Client: My target is a 5'-nucleotidase from the Bacillus cereus group, possibly just one domain of it, and my binder is an antibody Fv.

Target: MHNWKVTGVDTHSSEHKAVVDLVNKGILEIPKTEDGKYTNIASINTKDAITKEEIVALSQKVNINPNQFNHVKTKGEFYKKLNKIIEKM

Starting design: VH: QVQLVQSGGEVKKPGASVKVSCKASGYTFTNYDISWVRQAPGQGLEWMGWINPNSGKTNYEQKFQGRVTMTTDTSTGTAYMELRSLTSDDTAVYYCARGILPLFGVRVSFGMDVWGQGTTVTVSS VL: DIQLTQSPDSLAVSLGERATINCKSSQSLYDSKYNANRLAWYQQKPGQPPKLLIYWAKYQASGVPDRFSGSGSGTDFTLTISSLQAEDVAVYYCQQNYNYPYTFGGGTKVDIK

How does the antibody sit?

Consultant: Every structure and binding outcome here is computed, and none is measured. Numbering runs sequentially along each chain. In CDR-H3, VH Phe104 through Arg107 lie against the target's Glu29 to Pro31 loop and nearby residues. VL Tyr55, Trp56 and Tyr59 cover the target helix around Val56, while VL Lys33 forms a salt bridge with target Glu29.

Client: What does VL W56P do?

Consultant: It is predicted to be harmful. VL Trp56 in CDR-L2 rests on target Val56 and Ala57, and the mutant has no reliable pose. Proline probably cannot replace that broad nonpolar cover, and may distort the loop.

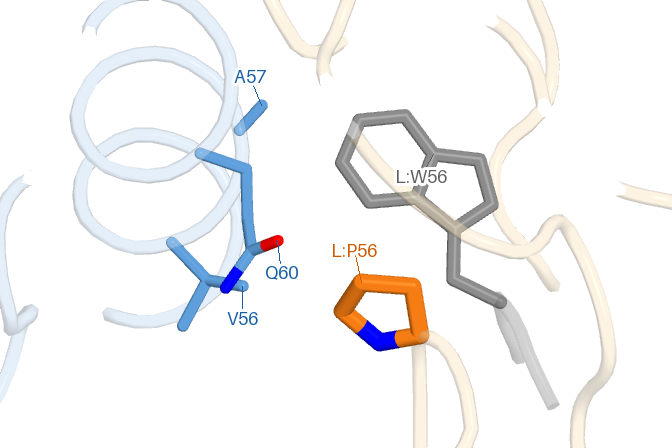
VL W56P beside target Val56, Ala57 and Gln60, with the old side chain gray, the new one orange and target residues blue. Throughout, dashed lines are the polar contacts of just the one model drawn; the text goes by what most predictions agree on, which may be fewer bonds.

Client: And VH V106I with VH R107Y?

Consultant: The pair is predicted to be harmless, with no gain. Isoleucine keeps valine's contacts with target Ala57 and Leu58 and adds Glu54. Tyrosine, like arginine, meets target Glu29 and Pro31, and also hydrogen-bonds to the backbone of Ile30 and Lys32. The added contacts bring no advantage, so the starting design stays.

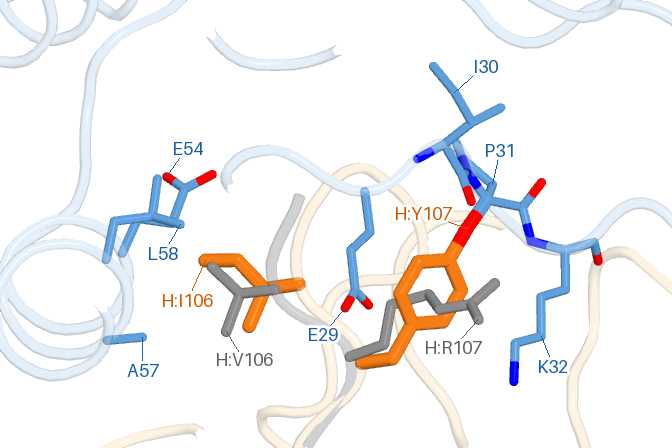
VH V106I and R107Y with target Glu29 to Lys32, Glu54, Ala57 and Leu58.

Client: What about VH G105K with VL Y34E?

Consultant: This mutant falls far behind in the prediction. VH Gly105 normally makes a backbone-to-backbone hydrogen bond with target Glu29, and VL Tyr34 leans on target Lys61. After the swaps, no dependable pose emerges. Lysine adds bulk, and glutamate replaces a ring with an acid near Glu29, but the pair cannot tell us which matters.

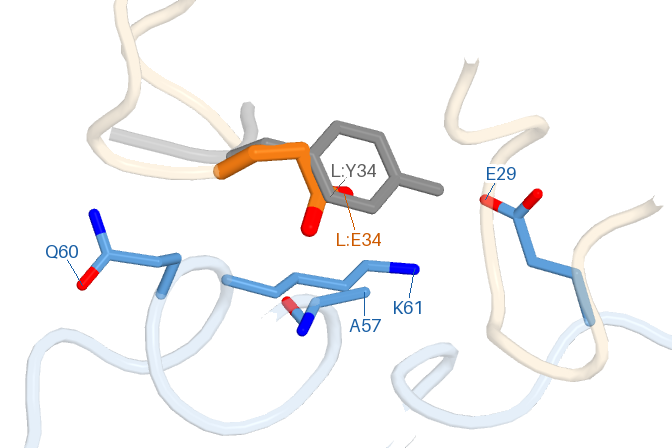
VL Y34E, laid onto the earlier pose, near target Glu29, Ala57, Gln60 and Lys61.

Client: How does VL A61K fare?

Consultant: It outperforms the starting design in silico and becomes the best design so far. Alanine at this CDR-L2 position has no stable contact, whereas lysine reaches target Glu53, plausibly helped by their opposite charges. VH Leu101 also gains contact with Glu53, and VH Asn54 hydrogen-bonds to target Thr39.

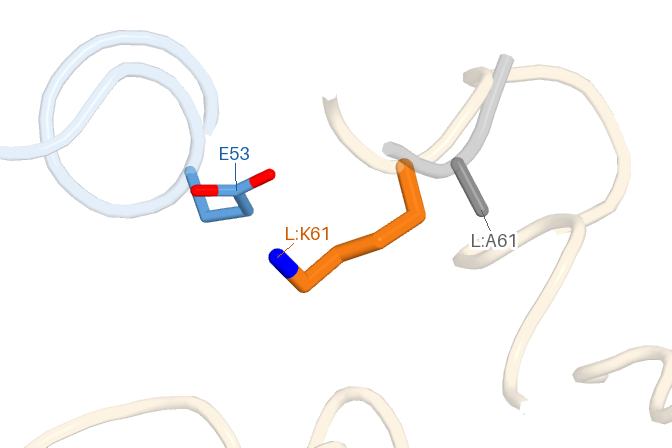
VL A61K beside target Glu53.

Client: Suppose we add VL N35S and VL Y59F?

Consultant: The mutant comes out level in the prediction and is not kept. Serine preserves VL Asn35's hydrogen bond to target Gln60, which uses the binder's backbone. Phenylalanine loses VL Tyr59's hydrogen bond to Gln60 but lies against both it and Val56, suggesting the ring matters more than the hydroxyl.

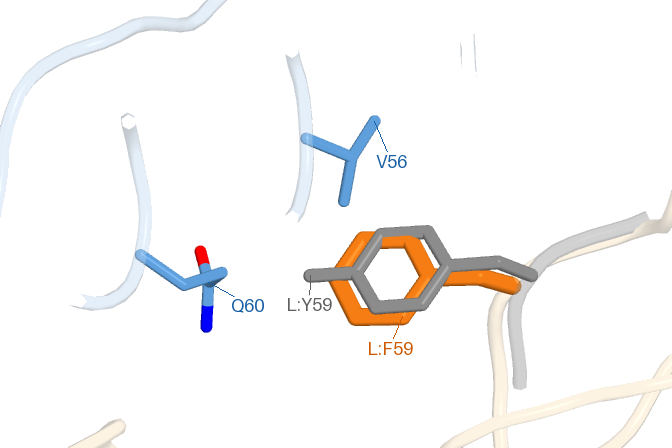
VL Y59F with target Val56 and Gln60.

Client: And VH G105A?

Consultant: That swap is predicted to be harmless but no help, so glycine stays. The backbone bond to target Glu29 goes, and alanine only grazes Leu28 and Glu29. VH Asn54 loses target Thr39, while VL Tyr55 and Trp56 gain contact with target Val56, which may compensate.

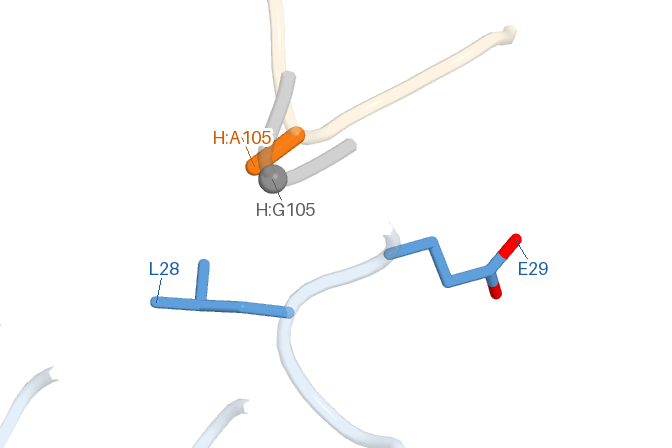
VH G105A near target Leu28 and Glu29.

Client: What happens with VH N31Y, in CDR-H1?

Consultant: It matches the best design so far in silico and is left out. Asparagine only brushes target Ser43, and tyrosine finds no lasting contact, so this position seems peripheral.

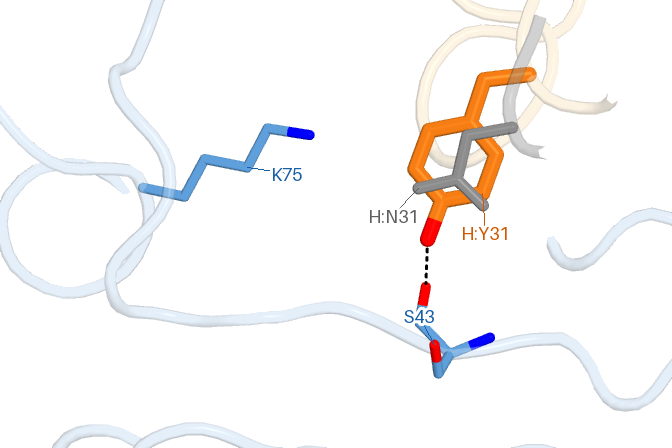
VH N31Y near target Ser43 and Lys75.

Client: How about VH G105K by itself?

Consultant: It is predicted to be harmless, without earning a place. The pose shifts, and lysine lies against target Pro31 in place of glycine's bond to Glu29. This casts suspicion on VL Y34E, or the combination, for the earlier collapse, although that mutant also lacked VL Lys61.

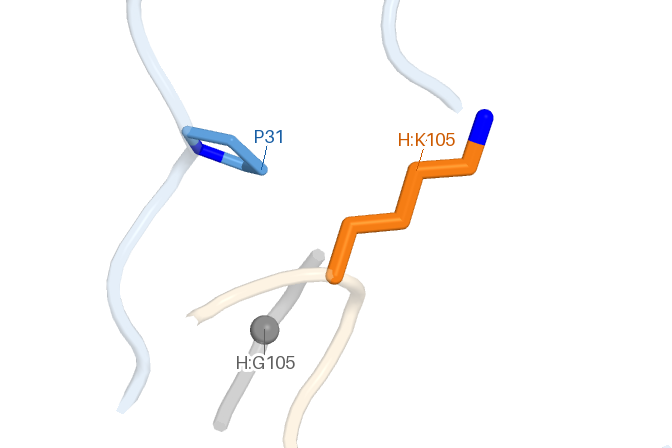
VH G105K beside target Pro31, with the old binder laid onto the new pose.

Client: What of VH L103V with VL A36S?

Consultant: Together they come out ahead in the prediction, and both join VL A61K in the best design so far. Leucine skims target Glu29 and Pro31, and valine skims only Pro31. In CDR-L1, serine hydrogen-bonds to target Gln60, where alanine had no regular partner. That bond is a plausible cause, but neither swap is isolated.

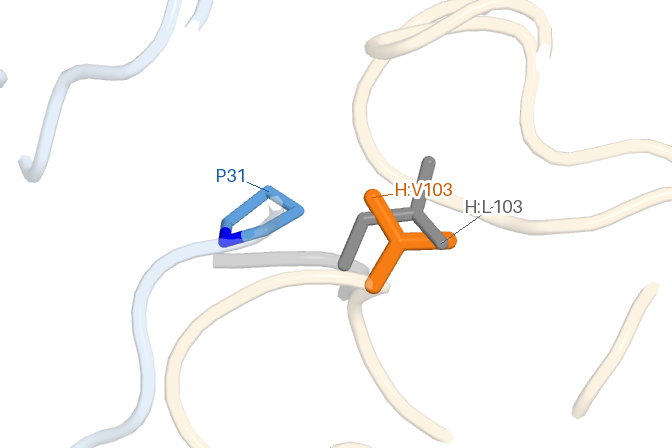
VH L103V near target Pro31.

Client: Does VH V106L change anything?

Consultant: It performs about equally in silico, so valine stays. Leucine trades valine's contacts with target Ala57 and Leu58 for Glu29, and VH Gly105 loses its backbone bond. The position seems to tolerate several branched nonpolar side chains.

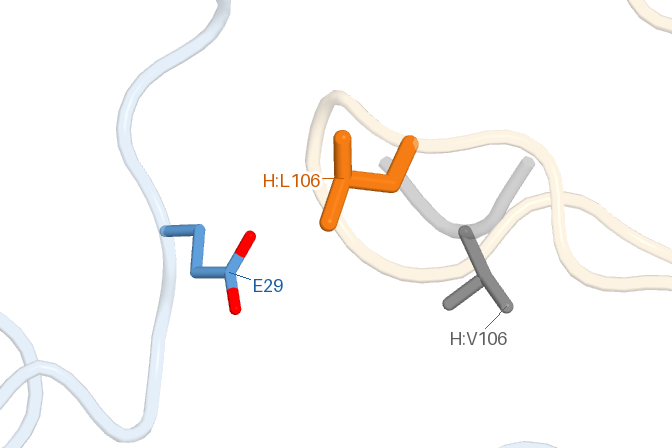
VH V106L beside target Glu29, with the old binder laid onto the new pose.

Client: And VH F104H?

Consultant: The prediction is a draw, and phenylalanine is retained. It touches target Pro31, Ser43 and Ile44, while histidine keeps Ile44 and hydrogen-bonds to the backbone of Ser43. That polar bond may offset the lost nonpolar contact.

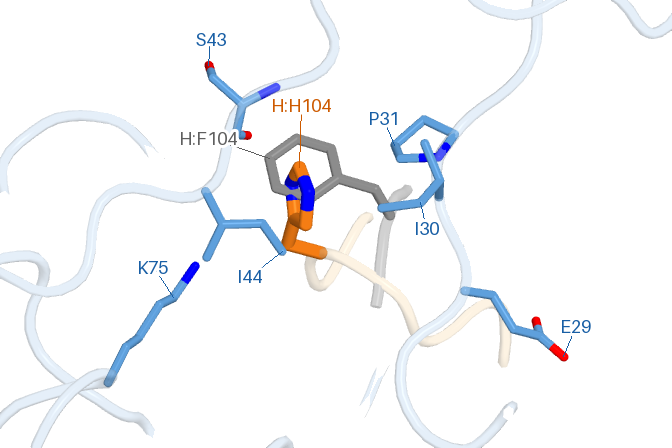
VH F104H with target Glu29 to Pro31, Ser43, Ile44 and Lys75.

Client: What does VH G105F give?

Consultant: It underperforms the best design so far in silico. Phenylalanine keeps the backbone bond to target Glu29 and adds contacts with Leu28 and Ile44, so the contacts do not explain the loss. Since alanine and lysine are tolerated, a rigid, bulky ring may be harder for this loop to accommodate.

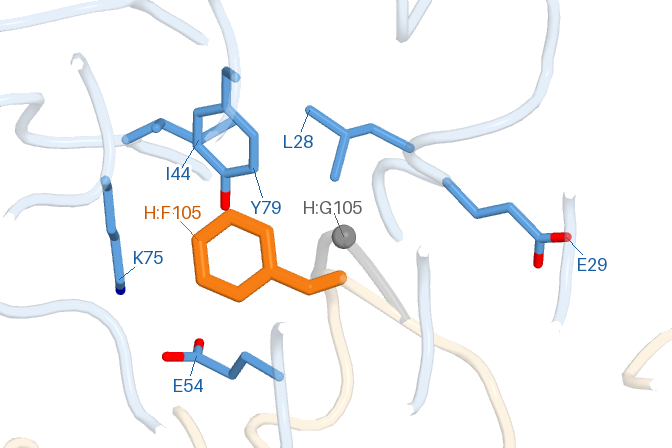
VH G105F among target Leu28, Glu29, Ile44, Glu54, Lys75 and Tyr79.

Client: How do VH V103G and VL S36R do together?

Consultant: They are predicted to be very harmful, leaving no trustworthy pose. Valine has only a glancing contact with target Pro31, but glycine could loosen CDR-H3. Arginine replaces the serine bonded to target Gln60 and may be too large there. Either swap could be responsible.

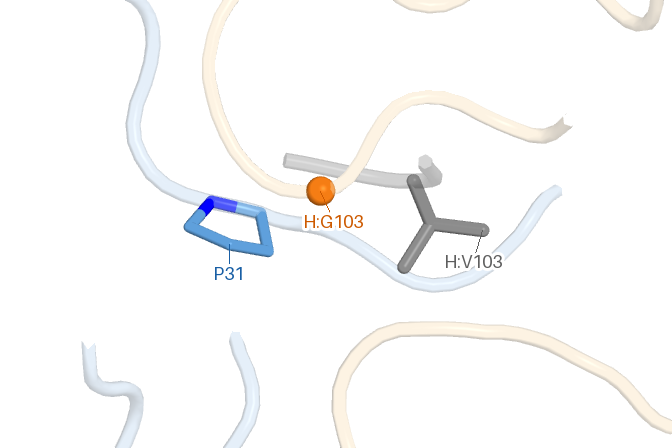
VH V103G near target Pro31.

Client: And VH N54W with VL Y34H?

Consultant: This mutant comes out behind in the prediction. In CDR-H2, tryptophan exchanges asparagine's contacts with target Thr39 and Ile41 for Pro31, Lys32, Thr33 and Asn40. Histidine hardly reaches target Lys61, on which tyrosine rests, and VL Ser36 loses its bond to Gln60. A weaker CDR-L1 grip may outweigh the new contacts, though the swaps cannot be separated.

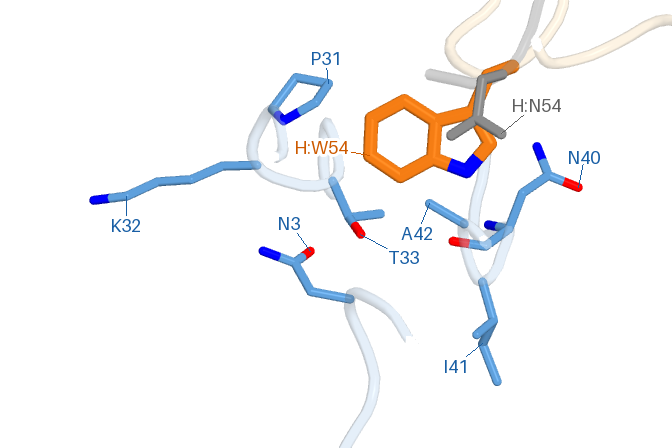
VH N54W with target Pro31 to Thr33 and Asn40 to Ala42.

Client: What about VH I100H?

Consultant: It is predicted to be helpful and is carried into the best design so far. Isoleucine touches target Glu53, whereas histidine has no consistent contact. The pose shifts, bringing VH Val103 onto target Ala57 and moving VH Phe104 from Pro31 and Ser43 to Val19 and Val23. The benefit is probably indirect, through better seating of these nonpolar side chains.

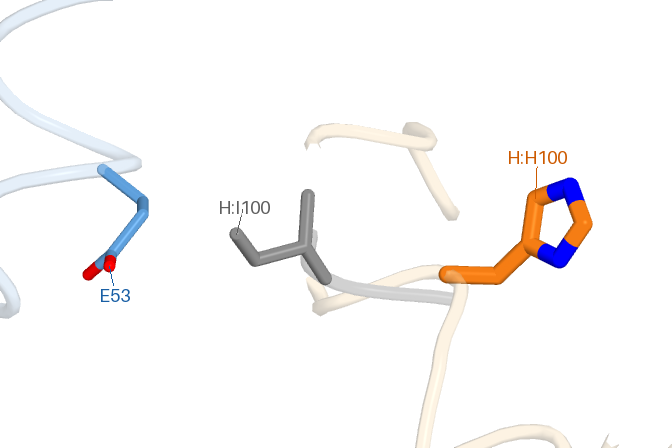
VH I100H near target Glu53.

Client: And VL Y59K?

Consultant: It underperforms in silico, so tyrosine stays. Lysine still touches target Val56 and Gln60 but loses the hydrogen bond to Gln60. Phenylalanine also lacks that bond and is tolerated in its paired mutant, so the missing ring or added charge is the likelier cause.

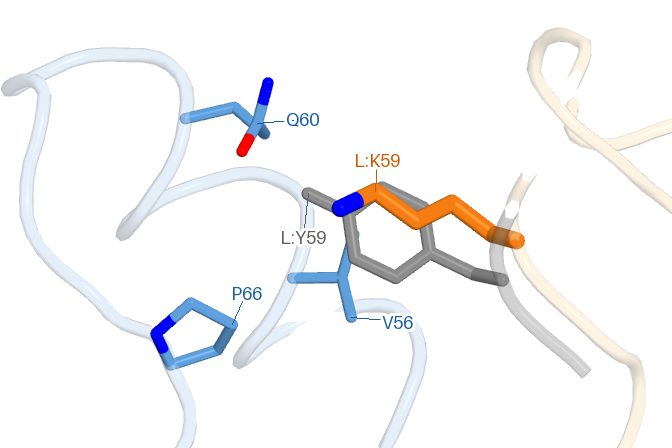
VL Y59K with target Val56, Gln60 and Pro66.

Client: Which design is best overall?

Consultant: The one carrying VH I100H, VH L103V, VL A36S and VL A61K. It comes out far ahead of the start in the prediction, with a confidently modelled interface.

Final design: VH: QVQLVQSGGEVKKPGASVKVSCKASGYTFTNYDISWVRQAPGQGLEWMGWINPNSGKTNYEQKFQGRVTMTTDTSTGTAYMELRSLTSDDTAVYYCARGHLPVFGVRVSFGMDVWGQGTTVTVSS VL: DIQLTQSPDSLAVSLGERATINCKSSQSLYDSKYNSNRLAWYQQKPGQPPKLLIYWAKYQKSGVPDRFSGSGSGTDFTLTISSLQAEDVAVYYCQQNYNYPYTFGGGTKVDIK

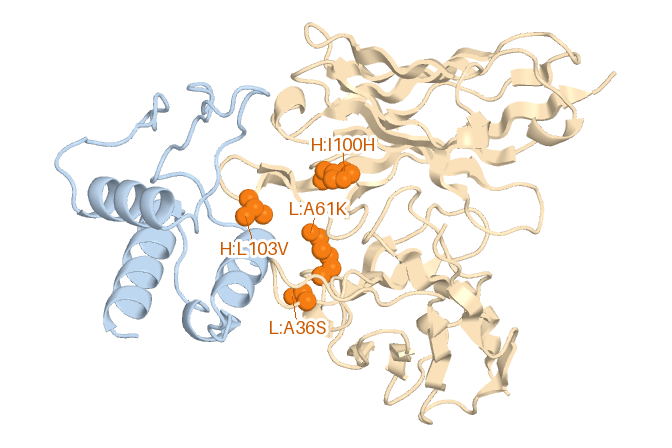
The final complex, with the target pale blue, the binder pale orange and the changed side chains as orange spheres.

Client: So what does this target want from a binder?

Consultant: The predictions favor nonpolar cover flanked by matched polar groups. VH Phe104 settles among target Val19, Val23, Leu28, Ile30, Ile44 and Tyr79, with VH Val103 against Ala57 and Leu58. Histidine at VH 100 appears to support that pose. Aromatic rings at VL 34, 55, 56 and 59 and VH 110 cover the helix from target Glu53 to Lys61.

Around them, lysines at VL 33 and 61 form salt bridges with target Glu29 and Glu53, small polar residues at VL 35 and 36 hydrogen-bond to Gln60, and VH Gly105 bonds to the backbone of Glu29.

The predictions disfavor proline at VL 56, lysine at VL 59 and phenylalanine at VH 105. Replacing VL Tyr34, or putting glycine at VH 103, arginine at VL 36 or tryptophan at VH 54, is also suspect, though that evidence comes only from paired swaps. Extra contacts alone are a poor guide to predicted binding.